# Minibinder substitutions against a pentapeptide repeat protein

The target was a pentapeptide repeat-containing protein from Angelakisella massiliensis.

Target sequence: MADLIREEYSTFSPEHPVPETMEGARFYHCVFRGLELEEIQWKNCVFDSCLFPFTRFRGGVLEQCGLLNCVFENSVFFNTTLIRCKCTGSNFSGAKRTALTFQGGDYSYCSLEQSVFRKADLSGVIFRCADLRQSDLRQADLTGADLTSALLQQTDLTGADLREAKVEGVDFRQVKMKNTRIGLEQAVEIARSMGCVLE

Starting binder sequence: NEDDEKRIERLIDRIAILVKQMVNNDDDDEEFKEYMRELIKELKEKFGLTLEEIIEKLKEKLGDKVSDEDIEKVVKKIMQ

Modelled complex:
Amino acid sequence: MADLIREEYSTFSPEHPVPETMEGARFYHCVFRGLELEEIQWKNCVFDSCLFPFTRFRGGVLEQCGLLNCVFENSVFFNTTLIRCKCTGSNFSGAKRTALTFQGGDYSYCSLEQSVFRKADLSGVIFRCADLRQSDLRQADLTGADLTSALLQQTDLTGADLREAKVEGVDFRQVKMKNTRIGLEQAVEIARSMGCVLE
Amino acid sequence: NEDDEKRIERLIDRIAILVKQMVNNDDDDEEFKEYMRELIKELKEKFGLTLEEIIEKLKEKLGDKVSDEDIEKVVKKIMQ
Repeated sequence: MADLIREEYSTFSPEHPVPETMEGARFYHCVFRGLELEEIQWKNCVFDSCLFPFTRFRGGVLEQCGLLNCVFENSVFFNTTLIRCKCTGSNFSGAKRTALTFQGGDYSYCSLEQSVFRKADLSGVIFRCADLRQSDLRQADLTGADLTSALLQQTDLTGADLREAKVEGVDFRQVKMKNTRIGLEQAVEIARSMGCVLE
Repeated sequence: NEDDEKRIERLIDRIAILVKQMVNNDDDDEEFKEYMRELIKELKEKFGLTLEEIIEKLKEKLGDKVSDEDIEKVVKKIMQ
């Protein structure tokens, strides 16, 4: 059997770095402080309850990784791609998110305020109970996405596509919806959020 | 070799993402420009690609997502 990295309560830094290529690694309650992560290739890794203070992700790919209840305070994502990751409960709000790309994945309960996803392909992405307030989602493809109970106040959905998206529990009253494509199921929930009683 | 081709493809993918970001958001951040220059420089110096070959690979990668004209404008602006 291959030896897998498993760390608990460890602190990583420029003096004690992590490999730029990892598969199957597990980190629990670890701190990744001040790292300059260039061109990482992390596959099937789990980061559970980890902190990434002052860590910069420049390029690279995380594929099928778990980022569970992680905090990215004073972090920078720059041209990083997450492919089918599960990021349940993670807080991205303290990070600069420049060209951060989601390809599928589950961002349930994430803090993602002020995200920029103009024209992004977010089809089928799970944002259940995510905080997306004050985000730019203009012309994004959200077809089939799960936005159940997501926070969207002050978010711009102008020209976005919400057909087949799950939008139960969303309050649309402070959401820009000009030219937003919707189906009947979404129209019902939009009307309910406005106080309508549907019969 | 196969390792070189994989590295070239990854570099092109990252540049494509940045080009799309700059076009979609009209973003002129100096950090974007510097990073893109680093990636293009690696393609040229380590792998021998010409700027024209890089632009053609970007056009193939981006397809209909970014116009050919916009791709050329962004790359040429960066390399000034």

All structures and binding changes here were computed predictions, not measurements.

## 1. R7V and Y35I

The first variant combined R7V in binder helix 1 with Y35I in helix 2. The starting template had no reliable placement on the target, so the original contacts were unknown. Together, the substitutions impaired predicted binding. The variant could not be placed reliably either, leaving the decline unexplained.

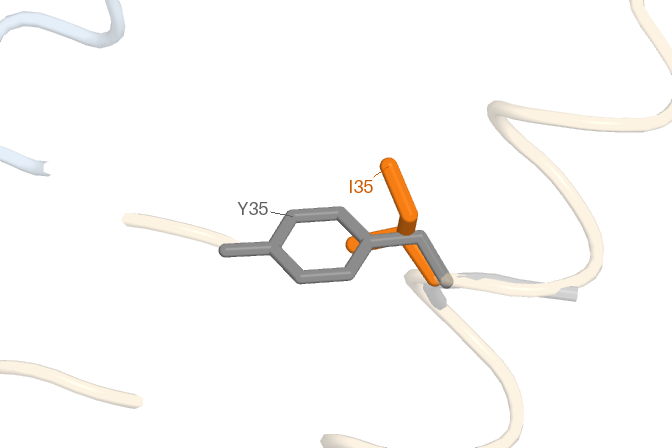
Y35I in overlaid binders, with no target residue near enough to draw; close-ups show old side chains in gray, new ones in orange and target residues in blue. Throughout, dashed lines are the polar contacts of just the one model drawn; only those that persist from model to model count as bonds in the text.

## 2. N24Q, F32S and Y35Q

N24Q lengthened a helix 1 amide, while F32S and Y35Q replaced two helix 2 aromatics, all with unknown contacts. Against the template, this variant likely lost on predicted binding. Its position on the target remained uncertain, so no contact could account for the result.

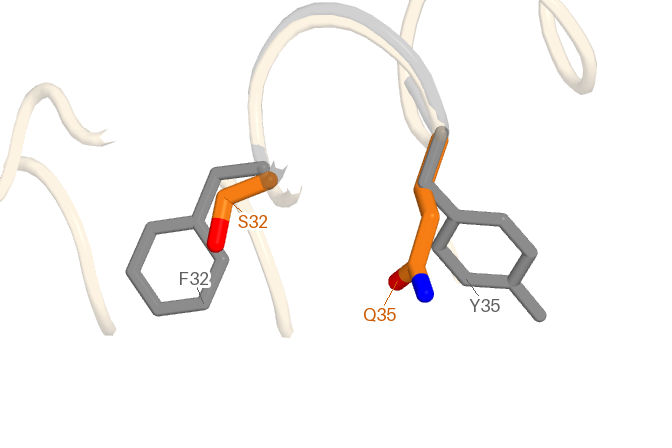
Y35Q and F32S in overlaid binders, with no target residue within drawing range.

## 3. R10F and N24D

R10F and N24D changed two helix 1 residues with no established partners. Computationally, the binder carrying them bound far more favorably than the template, and replaced it.

The binder now adopted a defined pose, with F10 against target E39 and Q41, and D24 against target K119. The ring may have covered the carbon portions of those polar side chains, while aspartate plausibly suited the positive lysine. Neither substitution was tested alone.

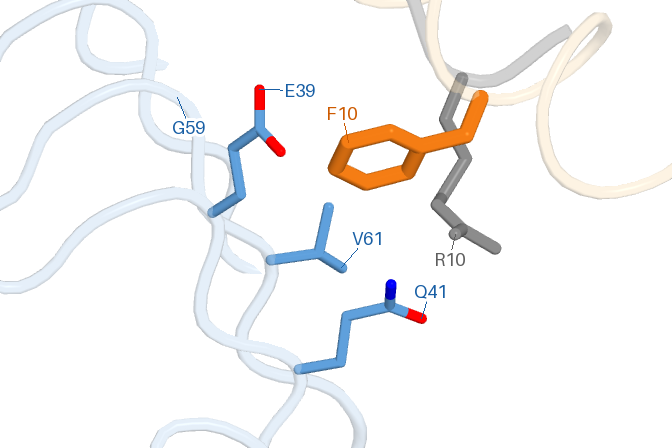
R10F with target E39, Q41, G59 and V61.

## 4. I17L and E31A

I17L altered a helix 1 residue that grazed target N79, T81 and T101, and E31A shortened a helix 2 residue resting on target F78. Introduced into the template, they greatly impaired predicted binding.

Binder L17 no longer reached target T101. A31 still met target F78, but binder L18 lost its contact with that ring. Either the altered branching at 17 or the missing carboxylate at 31 could have been responsible.

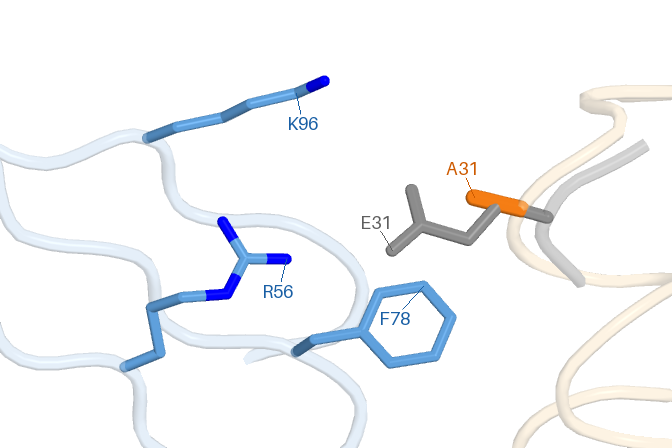
E31A with target R56, F78 and K96.

## 5. R7K, L18H and L39V

This variant carried R7K, L18H and L39V. In helix 1, R7 had formed a salt bridge with target E39, and L18 had lain against target F78 and N79. In helix 2, L39 had brushed target E39. The variant likely lost to the template on predicted binding, by a wide margin.

It had no dependable pose. A shorter cation at 7 or a polar ring at 18 might have unsettled the interface, but the effects could not be separated.

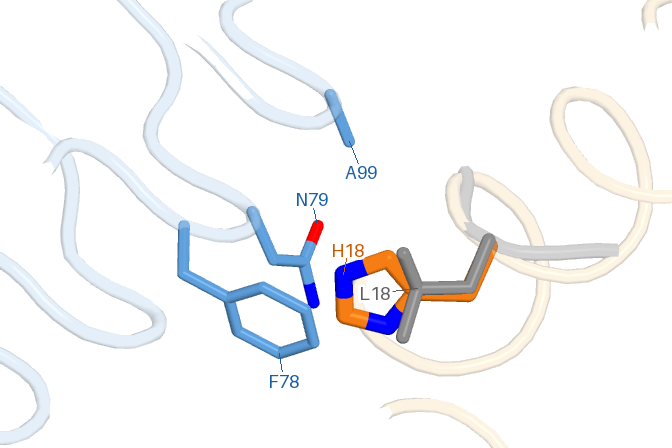
L18H in overlaid binders, with target F78, N79 and A99.

## 6. F32I

F32I replaced a helix 2 ring that sat against target F78 and T98. In the model, this variant bound more favorably than the template, and it was carried forward.

I32 kept both partners. Elsewhere, binder Y35 gained a hydrogen bond to target E39, while binder L18 came away from target F78. The compact, branched side chain may have let helix 2 settle better while preserving its hydrophobic packing.

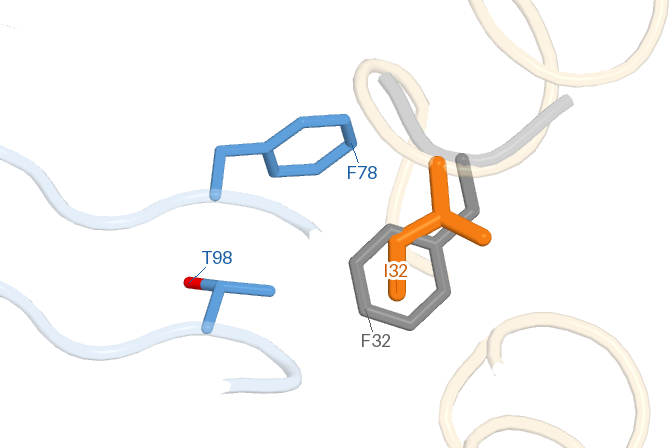
F32I with target F78 and T98.

## 7. D3E and N25V

D3E and N25V lay at opposite ends of helix 1, where D3 had no lasting target contact and N25 leaned on target R118. When introduced, the pair weakened predicted binding.

E3 stayed uninvolved, and V25 only skimmed target R118. Binder D24 exchanged packing for a salt bridge with target K119, while binder Y35 lost its hydrogen bond to target E39 and its packing with target G59. Those losses may have outweighed the new bridge, though neither substitution could be singled out.

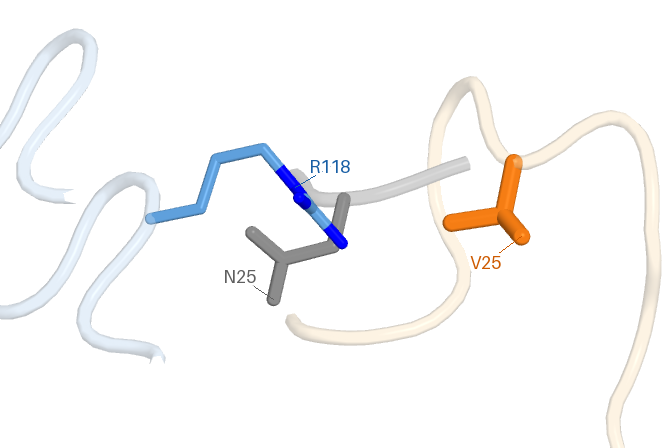
N25V in overlaid binders, with target R118.

## 8. L18Y

L18Y enlarged the helix 1 leucine that rested against target N79. Against the template, it likely lost heavily on predicted binding.

Y18 scarcely reached N79. Binder F10 lost target Q41, binder R14 lost its hydrogen bond to the target G60 backbone, and binder Y35 left target F78. New polar contacts to target K96, A99 and K119 did not compensate. The bulky ring probably displaced the binder across a broad area.

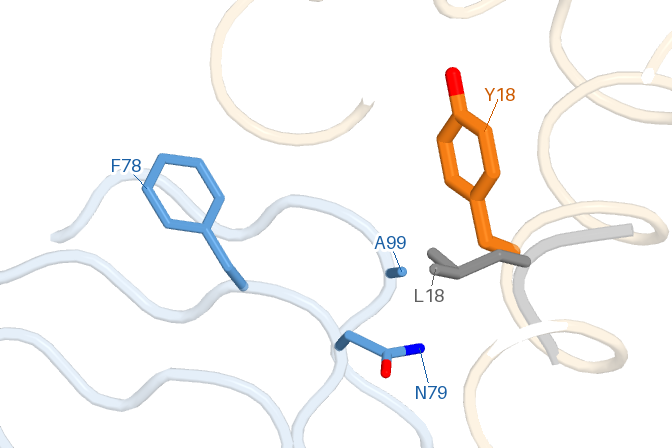
L18Y with target F78, N79 and A99.

## 9. L18E, K20R and L39E

L18E, K20R and L39E came together. Binder L18 had contacted target N79, K20 had hydrogen-bonded to the target K119 backbone, and L39 had lightly touched target E39. Computationally, this variant bound far less favorably than the template.

No trustworthy placement emerged. Burying a charge at 18, or placing an acid at binder position 39 beside target E39, could have been costly. The role of K20R was unresolved.

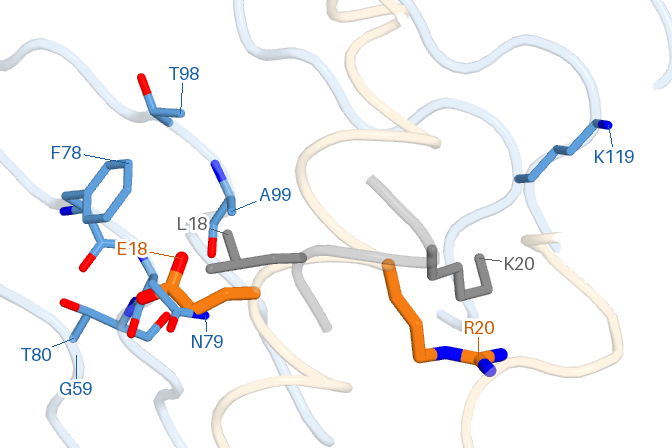
L18E and K20R in overlaid binders, with target G59, F78, N79, T80, T98, A99 and K119.

## 10. E2P, F10I and L39A

This variant combined E2P, F10I and L39A. Binder E2 had no persistent partner, F10 lay across target E39 and Q41, and L39 grazed target E39. In this binder, the substitutions sharply impaired predicted binding.

P2 and A39 made no steady contact, and I10 only brushed target Q41. The binder R7 salt bridge disappeared, and binder R14 and Y35 left target G59, although binder L18 regained target F78. This suggested a need for the broad ring at 10, without isolating it.

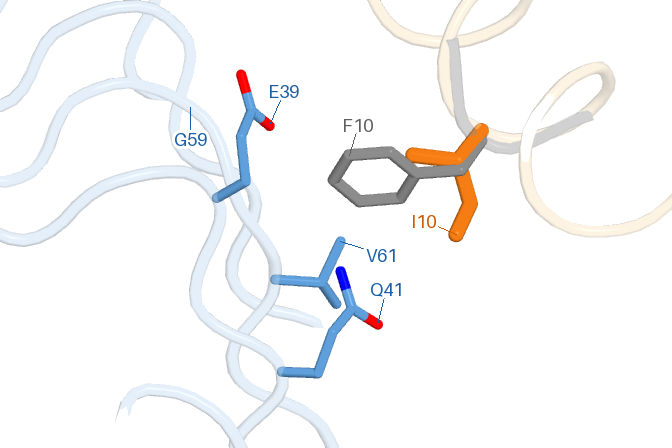
F10I with target E39, Q41, G59 and V61.

## 11. Q21H, I40T and F47Y

Q21H changed a helix 1 residue lying on target A99, while I40T and F47Y changed helix 2 residues without stable target contacts. This variant likely beat the template on predicted binding, and all three substitutions were kept.

H21 still met target A99, and T40 and Y47 gained no partners. A flat imidazole might have covered the alanine better, but the contacts did not explain the gain.

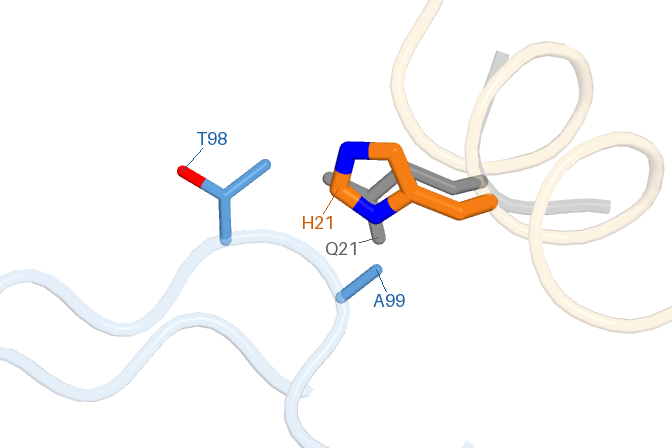
Q21H with target T98 and A99.

## 12. R14N

R14N shortened a helix 1 arginine that lay over target G59 and hydrogen-bonded to target T81 and the backbones of target G60 and N79. As modelled, the variant bound much less favorably than the template.

N14 retained only a hydrogen bond to target N79, while binder F10 picked up target G60. Asparagine probably lacked the reach and hydrogen-bonding capacity to span the neighboring target loops.

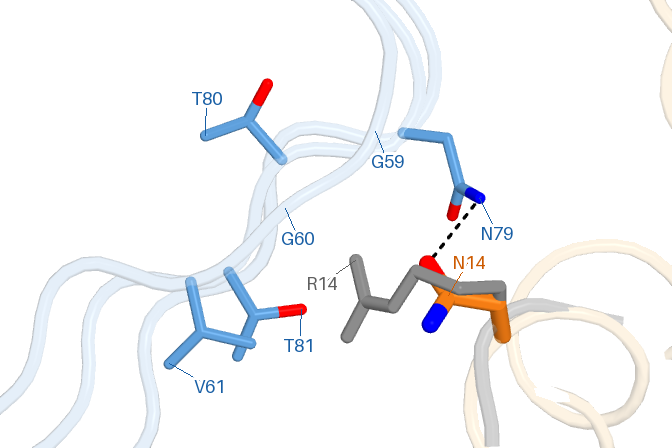
R14N with target G59, G60, V61, N79, T80 and T81.

## 13. I17V, N25V and K44Q

I17V, N25V and K44Q were combined. Binder I17 had skimmed target N79, T81, A99 and T101, N25 now only grazed target V116 and R118, and K44 in helix 2 had no regular partner. Introduced together, they improved predicted binding and entered the template.

V17 kept the same light contacts, and Q44 remained uninvolved. V25 nestled against target V116 and hydrogen-bonded through its own backbone to target R118. That valine pairing plausibly helped, but N25V had also appeared in the unfavorable variant 7, so any benefit seemed to depend on context.

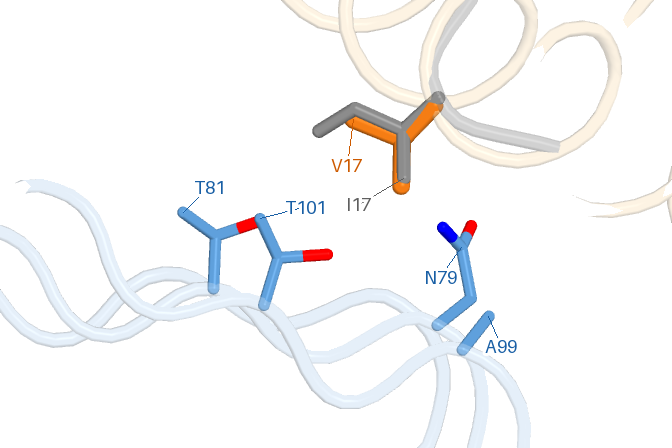
I17V with target N79, T81, A99 and T101.

## 14. E42K

E42K reversed the charge of a helix 2 residue with no sustained target contact. Against the template, it likely tied on predicted binding, and it was not kept.

K42 formed a salt bridge with target E39, as did binder E31 with target K96, but binder E38 came close to the like-charged target E39. Repulsion may have offset the gains, and exposed salt bridges often contribute little.

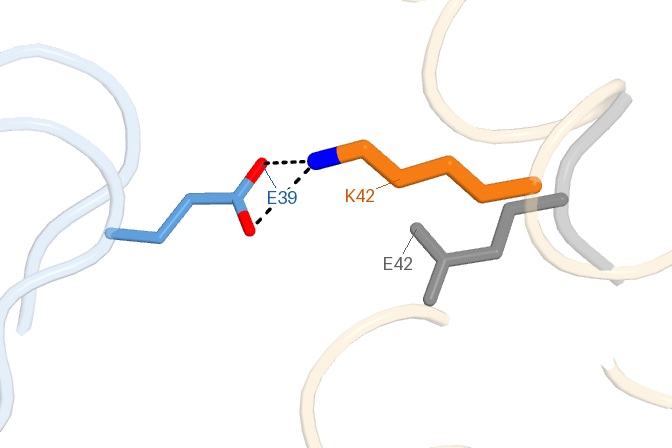
E42K with target E39.

## 15. D29S and E42K

E42K returned alongside D29S in a binder loop; neither original residue consistently touched the target. Computationally, this variant bound comparably to the template, which stayed in place.

S29 found no partner. Binder K42 again paired with target E39, with binder E38 nearby, suggesting the same balance of attraction and repulsion.

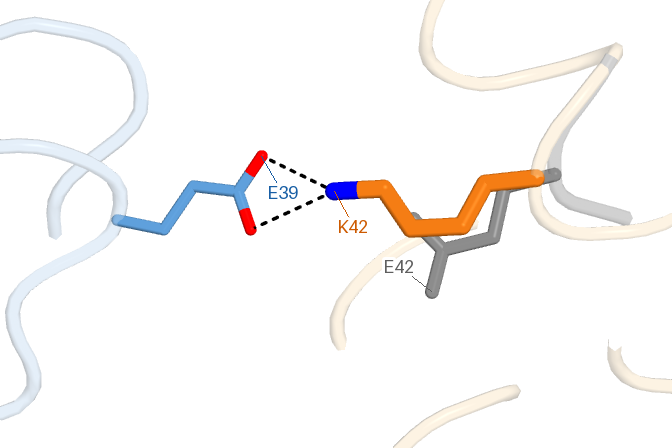
E42K beside target E39.

## 16. I32M

I32M placed a flexible, unbranched chain where helix 2 met target F78 and T98. When introduced, it severely impaired predicted binding.

M32 kept target F78 but lost T98. Phenylalanine and isoleucine had each engaged both, so spanning the pair probably mattered more than hydrophobicity alone.

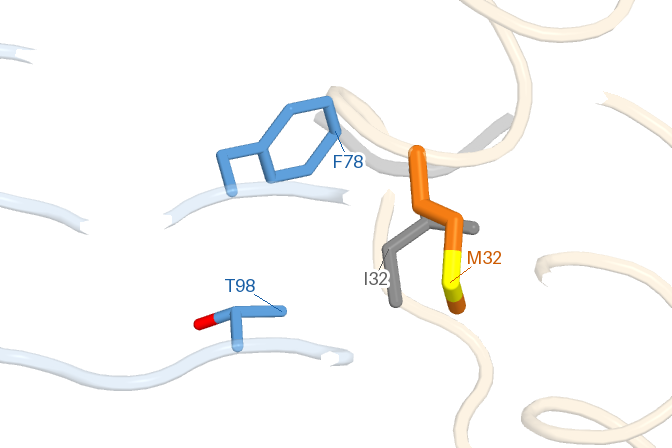
I32M with target F78 and T98.

## Final design

Variant 13 was the overall best, carrying R10F, I17V, Q21H, N24D, N25V, F32I, I40T, K44Q and F47Y. It had a confidently modelled interface and was predicted to bind far better than the start.

Final sequence: NEDDEKRIEFLIDRIAVLVKHMVDVDDDDEEIKEYMRELTKELQEKYGLTLEEIIEKLKEKLGDKVSDEDIEKVVKKIMQ

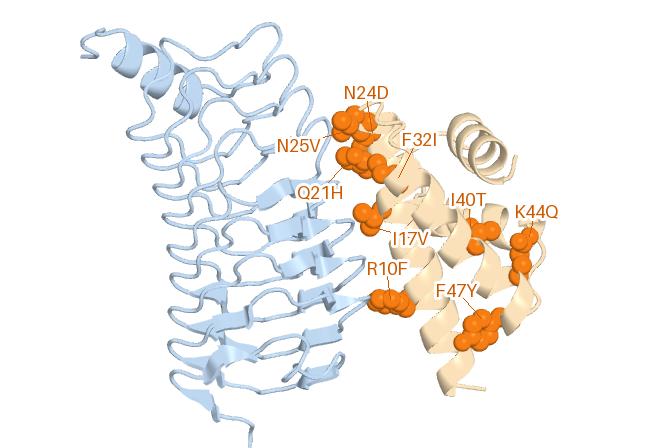
The final complex, with the target pale blue, the binder pale orange and side chains differing from the start as orange spheres.

## What the predictions favored

On helix 1, the predictions favored a long arginine at 14, bonding to target G60, N79 and T81, and a moderately sized leucine at 18 against target N79. In the best design, R7 paired with target E39, and aromatic F10 covered target E39, Q41 and V61. Farther along, H21 met target A99, K20 and D24 engaged target K119, and V25 met target V116 and R118. These flanking positions were tested only in combination.

On helix 2, the predictions favored branched, hydrophobic I32 across target F78 and T98. The final model also placed Y35 over target R58, G59, F78 and N79, with a hydrogen bond to target E39, while acidic E31 and E38 paired with target R56 and R58, respectively.

The predictions argued against asparagine at 14, tyrosine at 18 and methionine at 32. Less directly, they disfavored histidine or glutamate at 18, losing the ring at 10 and losing the acid at 31. An extra salt bridge from position 42 brought no predicted benefit.